Researcher: The target is a bacterial serine/threonine-protein phosphatase.
Target sequence: MDSRTILGEVNQLVSSRSLDAMTTAAVVAYYSRESEASVSYAGHPPVAYKRTTDKAWSFARPPVRDVQGDGPPVNIPLAVAPDTLYGQLAIPLAPGDRLFVYTDGITEASSPEGDFFGYGRLKDVLDANTKASLSELKSAVLRAVHQHAKKALTHDDVTLIALEIC
Starting binder, the first parent: GIRLELAKRIKKVGGSVEVEFKDGKFKIVAYSENAPNIRVRIDDDGNLIISTSDDDKVVIDEDGDVFILLLKSKDFEYLADEFLKLVKR

Co-folded model of the target and the binder:
């Protein structure tokens, strides 16, 4: 089952079984036989990945709307439209490669001046830690976000999952 | 067997969990500010499952396929079981 099918099923479930259910979500489906991850978004920030053959991390950004812009949205939040047909991306991943999946509480962490941490600062931290353990990478990201915000993030939506294929 | 090996490779450090699975073939770190009790288990089918109260789910099956569902700040108690059913199909 591919990631867009899973996300579509989740969207139908949430739309039918919960009131006021609108939220953002991502689905990642990695198939070891294909050495490939399928990724689909419902209003979610793009996941990051780092292949051992690459020098830097990349963001798996969803495609833009079709040329006319008239087609249904392919990445709107859950429970906005129960019959949404989500898009998907393919990311080749092999032993040594990494995924970093996170909620927008990281990129939208605001400095006292109101500036978001943003994707640029996140990428800088990820790229500075290509040789670090996953635990060290997690700590480096959280430290950078906390230093940017100048305060505790205990009430922010800060969740991350880092995976390394070995 | 596998459940005993996984218990030896699960570390809880503050609000995070670190897991080595299938003799180090997968390394996972999960962290959530809003979920003080990240849970890790092996089900009867041998799947590794990481969950939080916010329905952030990781499933790694015996074939080494990985499924992640990450939601923003929502807890849909029924999704834990339903996501697992979806990825098993």
């Amino acid at each position: 089952m591919d990631s867009r099918t899973i996300l579509g099923e989740v969207n139908q479930l949430v739309s039918s079984r919960s009131l006021d259910a609108m939220t953002t979500a991502a689905v990642v489906a990695y198939y070891s036989r294909e050495s490939e991850a399928s990724v689909s978004y419902a209003g979610h920030p793009p996941v990051a990945y780092k292949r051992t053959t690459d020098k830097a991390w990349s963001f798996a950004r969803p495609p833009v709307r079709d040329v006319q812009g008239d087609g249904p949205p392919v990445n709107i939040p859950l429970a906005v439209a129960p019959d949404t047909l989500y898009g998907q991306l393919a990311i080749p991943l092999a032993p040594g490669d990494r995924l970093f999946v996170y909620t927008d509480g990281i990129t939208e962490a605001s400095s006292p001046e109101g500036d978001f941490f943003g994707y640029g600062r996140l990428k800088d931290v990820l790229d500075a830690n290509t040789k670090a353990s996953l635990s060290e990478l997690k700590s480096a990201v959280l430290r950078a976000v906390h230093q940017h915000a100048k305060k505790a993030l205990t009430h922010d939506d800060v969740t991350l999952i880092a995976l390394e294929i070995c | 067997g596998i459940r005993l090996e996984l218990a030896k490779r699960i570390k809880k450090v503050g609000g995070s969990v670190e897991v080595e699975f299938k003799d180090g073939k997968f390394k996972i770190v999960a962290y959530s500010e809003n979920a003080p009790n990240i849970r890790v288990r092996i089900d009867d089918d041998g799947n590794l499952i990481i969950s939080t109260s916010d329905d952030d789910k990781v499933v790694i099956d015996e074939d080494g396929d990985v499924f992640i569902l990450l939601l923003k700040s929502k807890d849909f108690e029924y999704l834990a079981d339903e996501f697992l059913k979806l990825v098993k199909r």
Nothing here comes from a lab measurement: the structures are computed models, and each effect is called from a structure prediction model's own score for the interface. The first variant has lysine in place of Phe26 and histidine in place of Leu70. What happens?

Modeller: In the parent, Phe26 packs against the target's Leu163. Leu70, on another strand, lies against the target's Val101, Tyr102, Thr103 and Thr159, and its backbone pairs with Ala26. The variant is predicted to bind much worse, so the parent stays. Lys26 finds no lasting contact. His70 keeps the backbone pairing, touches His44 and hydrogen-bonds to Thr159, but the whole pose shifts. Probably a charged lysine is a poor replacement for an aromatic ring against leucine, though the two substitutions can't be separated.

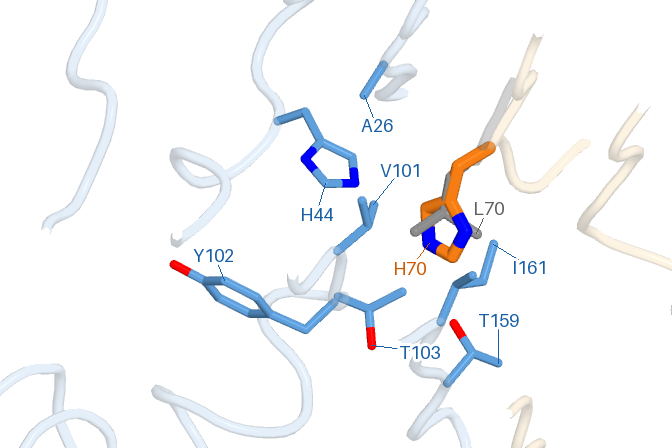
Histidine (orange) in place of the binder's Leu70 (gray), with target residues including His44, Val101 and Thr159 in blue. Dashes in these pictures mark polar contacts in a single prediction; the text goes by what most predictions agree on, which may be fewer bonds.

Researcher: Next, alanine in place of Ile28 and arginine in place of Val58?

Modeller: Both old side chains are greasy and sit on strands: Ile28 against the target's Leu163, Val58 against its Ile161. This variant scores far below the parent, which is kept. Ala28 still reaches Leu163, while Arg58 settles on nothing. The likely reason is lost hydrophobic contact, since alanine is small and arginine is charged.

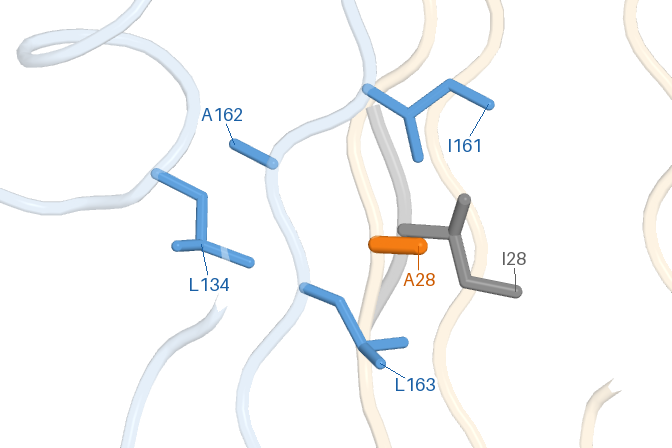
Alanine in place of the binder's Ile28, near the target's Leu134, Ile161, Ala162 and Leu163.

Researcher: Then phenylalanine in place of Leu86, with isoleucine in place of Arg89, at the end of the chain?

Modeller: Leu86, on the helix, packs on the target's Glu9. Arg89 forms a salt bridge with that same glutamate and also touches Met1. With both replaced, the variant is a poorer predicted binder, and the parent stands. Neither new side chain holds a steady contact. Uncharged isoleucine cannot restore the salt bridge, which may be part of the cost.

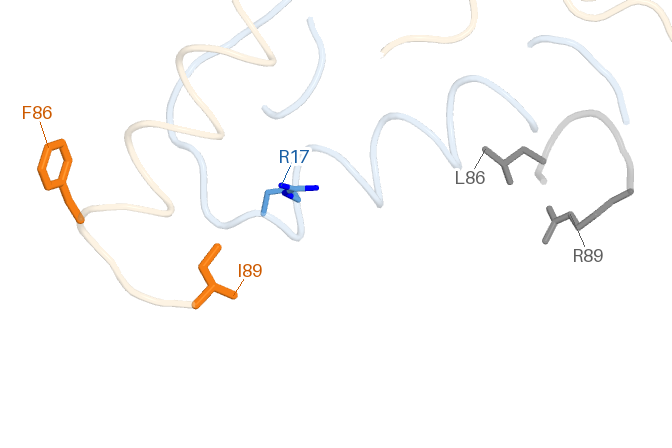
Phenylalanine in place of Leu86 and isoleucine in place of Arg89, with the old binder laid onto the new pose and the target's Arg17 drawn.

Researcher: What about tyrosine in place of Leu70 and valine in place of Lys74?

Modeller: Leu70 has the contacts described earlier. Lys74 packs on the target's Thr23, and its side chain hydrogen-bonds to the backbone of Asp20. The prediction is weaker binding than the parent's, so neither substitution is kept. Tyr70 holds the pairing with Ala26 and gains His44 but loses Thr159. Val74 touches only Thr23; a valine side chain has no way to make the old hydrogen bond, which plausibly hurts.

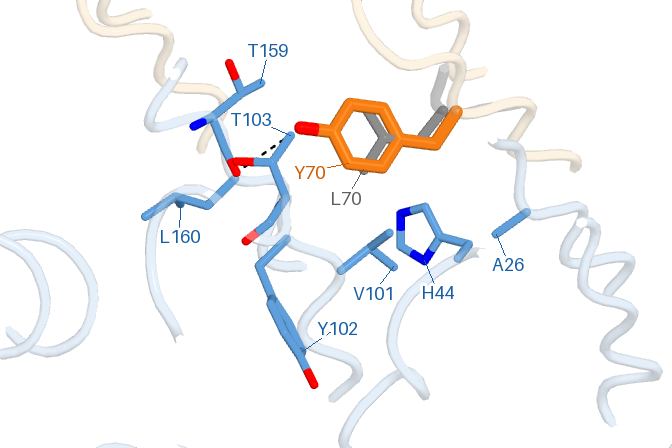
Tyrosine in place of the binder's Leu70, beside the target's His44, Val101, Tyr102, Thr103 and Thr159.

Researcher: And arginine in place of Leu86 together with leucine in place of Arg89?

Modeller: That puts the positive charge at 86, where leucine packed on Glu9, and removes it from 89, where arginine bridged to Glu9. The variant scores below the parent and is dropped. Arg86 does form a salt bridge with Glu9, and Leu89 still packs on Met1. With the charge pair replaced, not lost, these contacts don't explain the result.

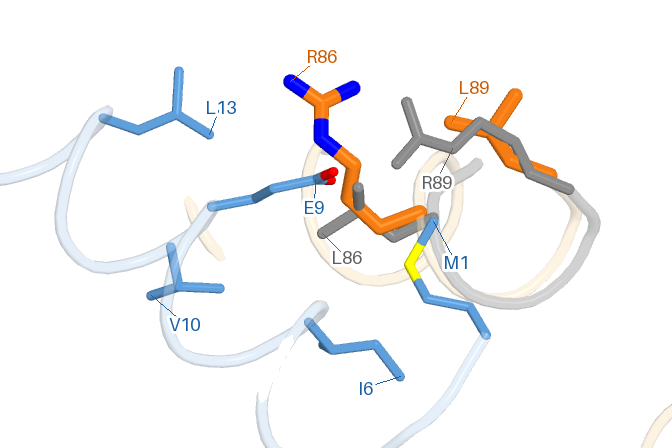
Arginine in place of Leu86 and leucine in place of Arg89, around the target's Met1, Ile6 and Glu9.

Researcher: Now alanine in place of Ser73 and lysine in place of Phe76?

Modeller: Ser73 hydrogen-bonds to the target's Asp157. Phe76, early in the helix, packs on Val14, Ser18, Ala21 and Thr23. Binding is predicted to be worse, and the parent remains. Ala73 touches Thr23 instead, and Lys76 merely grazes Asp157. Losing the broad contact of the aromatic ring is a likely factor.

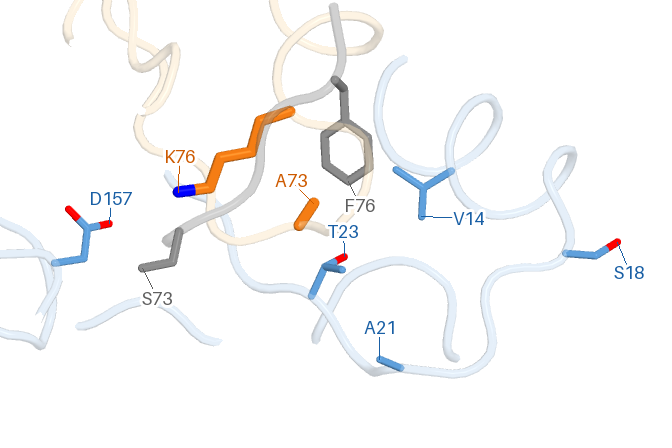
Alanine in place of Ser73 and lysine in place of Phe76, near the target's Val14, Ala21, Thr23 and Asp157.

Researcher: Methionine in place of Phe67, with asparagine in place of Glu82?

Modeller: Phe67 packs on the target's Ile6, Ala29 and Tyr31. Glu82, on the helix, packs on Leu13 and forms a salt bridge with Arg17. The pair makes a poorer predicted binder than the parent, which is retained. Met67 loses Ile6 but keeps the other two. Asn82 keeps Leu13 but, being uncharged, has no salt bridge to offer Arg17; that may contribute.

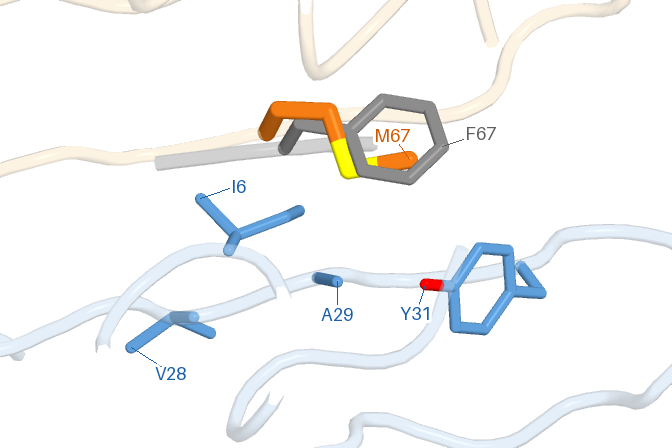
Methionine in place of the binder's Phe67, facing the target's Ile6, Val28, Ala29 and Tyr31.

Researcher: Suppose leucine takes the place of Phe76 and valine that of Leu86?

Modeller: Phe76 covers the patch from Val14 to Thr23, and Leu86 leans on Glu9. The variant falls below the parent in predicted binding and goes no further. Leu76 holds Val14 and picks up Leu19, but loses Ser18, Ala21 and Thr23. Val86 touches Ile6 as well as Glu9. Leucine is smaller than phenylalanine, so it probably covers less of the patch.

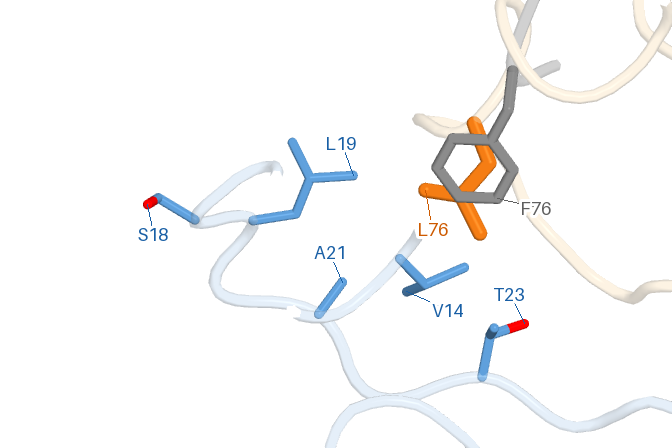
Leucine in place of the binder's Phe76, among the target's Val14, Ser18, Leu19, Ala21 and Thr23.

Researcher: Tyrosine in place of Gly64 and isoleucine in place of Leu86?

Modeller: Gly64 only brushes the target's Tyr30 and Ser32, and Leu86 sits on Glu9. Predicted binding is much worse, so the parent is unchanged. Yet contacts are gained: Tyr64 packs on Ala29 and Tyr31 and its side chain hydrogen-bonds to the backbone of Met1, while Ile86 reaches Met1, Ile6, Glu9 and Val10. Perhaps tyrosine is too bulky where glycine was; the neighbouring Asp63 does lose its backbone hydrogen bond to Ser32.

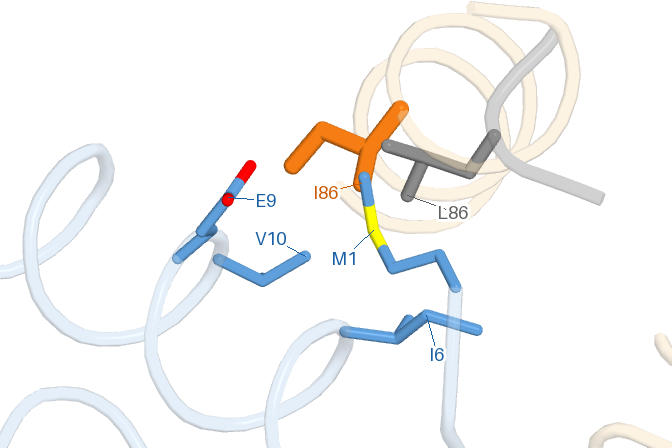
Isoleucine in place of the binder's Leu86, near the target's Met1, Ile6, Glu9 and Val10.

Researcher: Isoleucine in place of Glu33 and tryptophan in place of Val66?

Modeller: Glu33 packs on the target's Leu153, Thr154 and Val158, and Val66 on Tyr30 and Leu163. Each also pairs through its backbone, with Val158 and Tyr30 respectively. The variant is predicted to bind less well than the parent and is set aside. Both pairings survive, and Trp66 spreads over Val28, Tyr30, Leu99, Leu163 and Ile165. The local contacts therefore don't account for the drop.

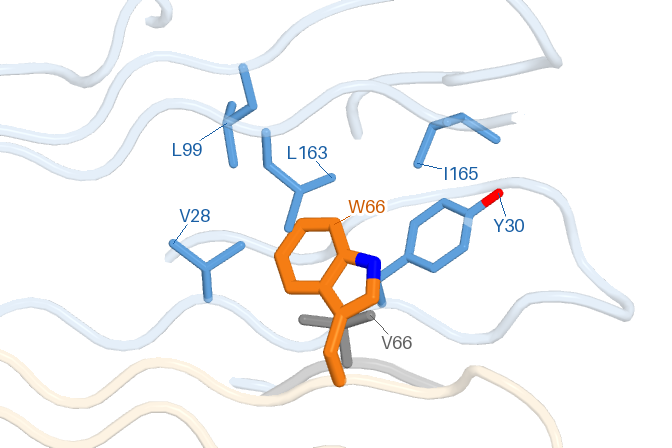
Tryptophan in place of the binder's Val66, over the target's Val28, Tyr30, Leu99, Leu163 and Ile165.

Researcher: How about valine in place of Lys25 and aspartate in place of Tyr31?

Modeller: Lys25 pairs by backbone with the target's Cys166. Tyr31 packs on Lys138, Leu142 and Leu160, and pairs with Leu160. Here too the score is below the parent's, and the parent is kept. Both pairings persist, and Asp31 gains a salt bridge with Lys138 but loses Leu142. The new charge pair may not repay the lost aromatic surface.

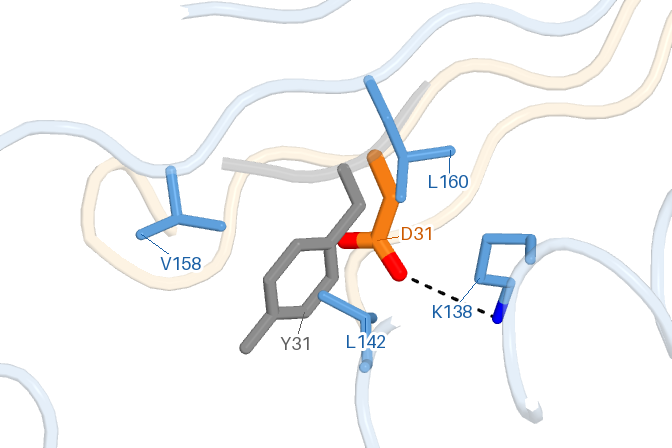
Aspartate in place of the binder's Tyr31, beside the target's Lys138, Leu142 and Leu160.

Researcher: Valine in place of Ile68, plus arginine in place of Glu82?

Modeller: Ile68 packs on the target's Val28 and Ile161 and pairs with Val28; Glu82 has its salt bridge to Arg17 and its contact with Leu13. The result is a poorer predicted binder, so the parent holds. Val68 keeps only the backbone pairing, and Arg82 only Leu13. Valine's smaller side chain probably fills the space less well.

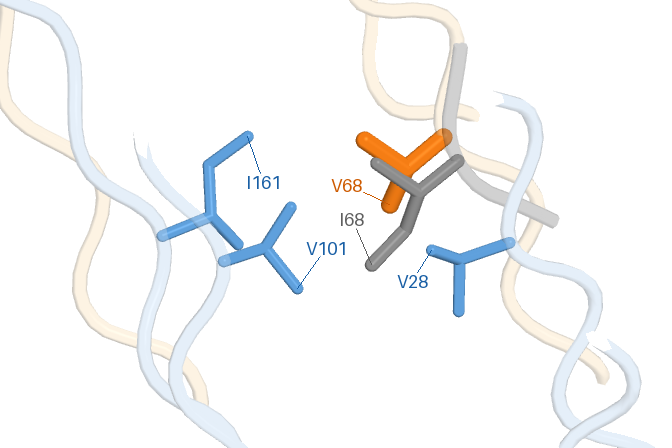
Valine in place of the binder's Ile68, near the target's Val28, Val101 and Ile161.

Researcher: Leucine in place of Asp56 and isoleucine in place of Leu86?

Modeller: Asp56 barely meets the target's Thr159, and Leu86 packs on Glu9. This variant is predicted to bind better and becomes the new parent. Leu56 packs on Thr159 and Ile161, and Ile86 on Met1, Ile6 and Glu9. Greasy leucine likely suits Ile161 better than charged aspartate does. The shares aren't isolated, but Ile86 also appeared beside Tyr64 in a much worse variant, so it doesn't guarantee a gain.

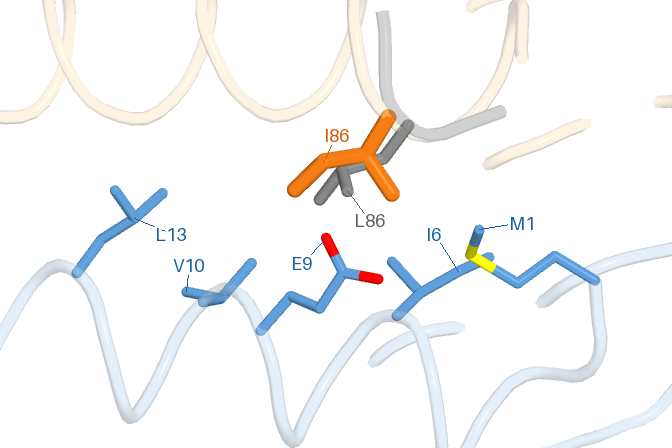
Isoleucine in place of the binder's Leu86, against the target's Met1, Ile6 and Glu9.

Researcher: On that parent, aspartate in place of Lys11 and lysine in place of Glu82?

Modeller: Lys11, in a loop, has no steady contact, and Glu82 now packs only on Leu13. The variant scores above its parent and replaces it. Asp11 hydrogen-bonds to the target's His155 and to the backbone of Asp156, and also pairs with Asp156 through its own backbone. Lys82 stays on Leu13. The pose shifts too: the binder's first strand now lines the target's edge, with Gly1 pairing with Cys166, while Lys25 and Phe26 lose their contacts. Aspartate's polarity may suit His155, but the credit can't be divided.

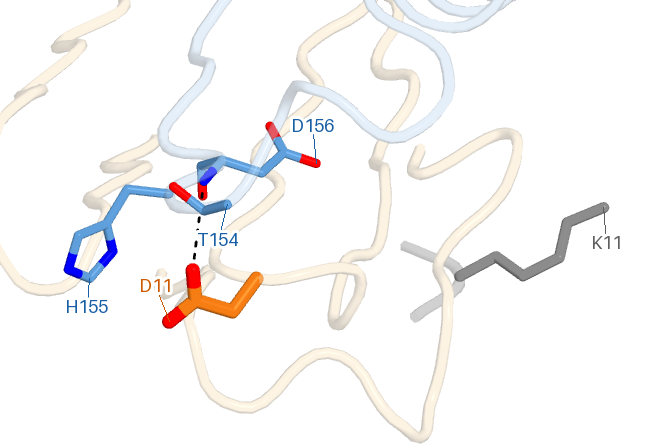
Aspartate in place of the binder's Lys11, with the old binder laid onto the new pose, near the target's Thr154, His155 and Asp156.

Researcher: Then tyrosine in place of Ile10 and glycine in place of Asp11?

Modeller: Ile10 just grazes the target's Asp156 and Asp157, and Asp11 has the hydrogen bonds just described. Predicted binding is about level with the parent, which is kept. Tyr10 packs on Asp157, while Gly11 makes no steady contact. The larger tyrosine's contact may offset what glycine gives up.

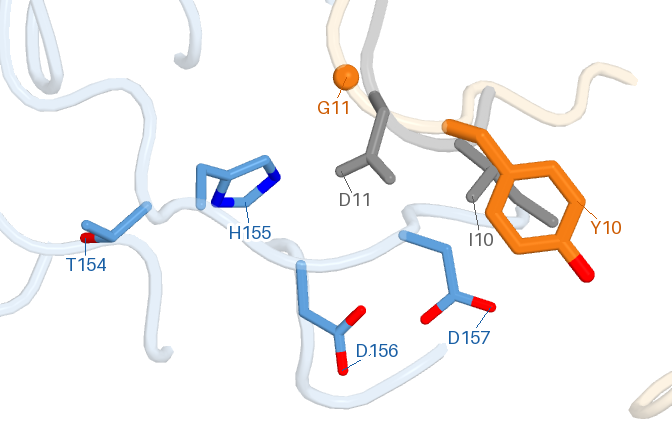
Tyrosine in place of Ile10 and glycine in place of Asp11, near the target's His155, Asp156 and Asp157.

Researcher: And phenylalanine in place of Leu4 with lysine in place of Ile86?

Modeller: Leu4, on the first strand, packs on the target's Ile161; Ile86 packs on Met1, Ile6 and Glu9. The variant is predicted to bind worse than the parent, so it is not adopted. Phe4 adds Leu163. Lys86 bridges to Glu9 but leaves Met1 and Ile6, and Arg89 loses its own bridge to Glu9. A charged lysine probably replaces the greasy contacts poorly.

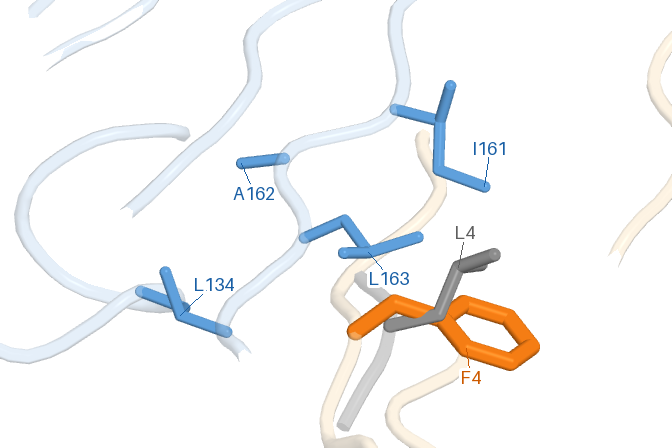
Phenylalanine in place of the binder's Leu4, near the target's Leu134, Ile161, Ala162 and Leu163.

Researcher: Which design stands at the end?

Modeller: The parent carrying Asp11, Leu56, Lys82 and Ile86, a far better predicted binder than the starting design.
Final binder: GIRLELAKRIDKVGGSVEVEFKDGKFKIVAYSENAPNIRVRIDDDGNLIISTSDDLKVVIDEDGDVFILLLKSKDFEYLADKFLKIVKR

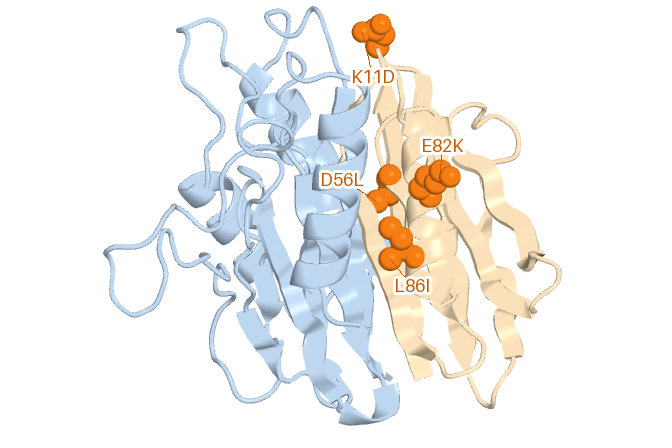
The whole final complex, target pale blue and binder pale orange, with the side chains changed from the start as orange spheres.

Researcher: So what does this target want from a binder?

Modeller: The predictions favor strands that pair with both exposed edges of the target: the binder's first strand along 158 to 166, and Val66, Ile68 and Leu70 along 26 to 30. Between those pairings, greasy side chains suit the surface. Leucine at 70 outscores histidine and tyrosine, isoleucine at 68 outscores valine, and leucine at 56 arrives with a gain. Phenylalanine at 67 and 76 also looks worth keeping, though 76 was tested only in the earlier pose.

On the helix, position 86 favors isoleucine over Met1 and Ile6, with Arg89 left to pair with Glu9. Charge belongs at the rim, as with Lys8 and Arg9 facing Asp157 and Asp156. Asp11 came with a gain, but losing it alongside Tyr10 cost nothing clear, so it looks optional. Position 82 is unsettled: lysine came with a gain, arginine and asparagine with losses, each beside another substitution.

What to avoid is charge in the greasy middle, and probably bulk at Gly64. Extra contacts alone are no promise, as Trp66 shows. Every variant here paired two substitutions, so these are leanings, not isolated effects.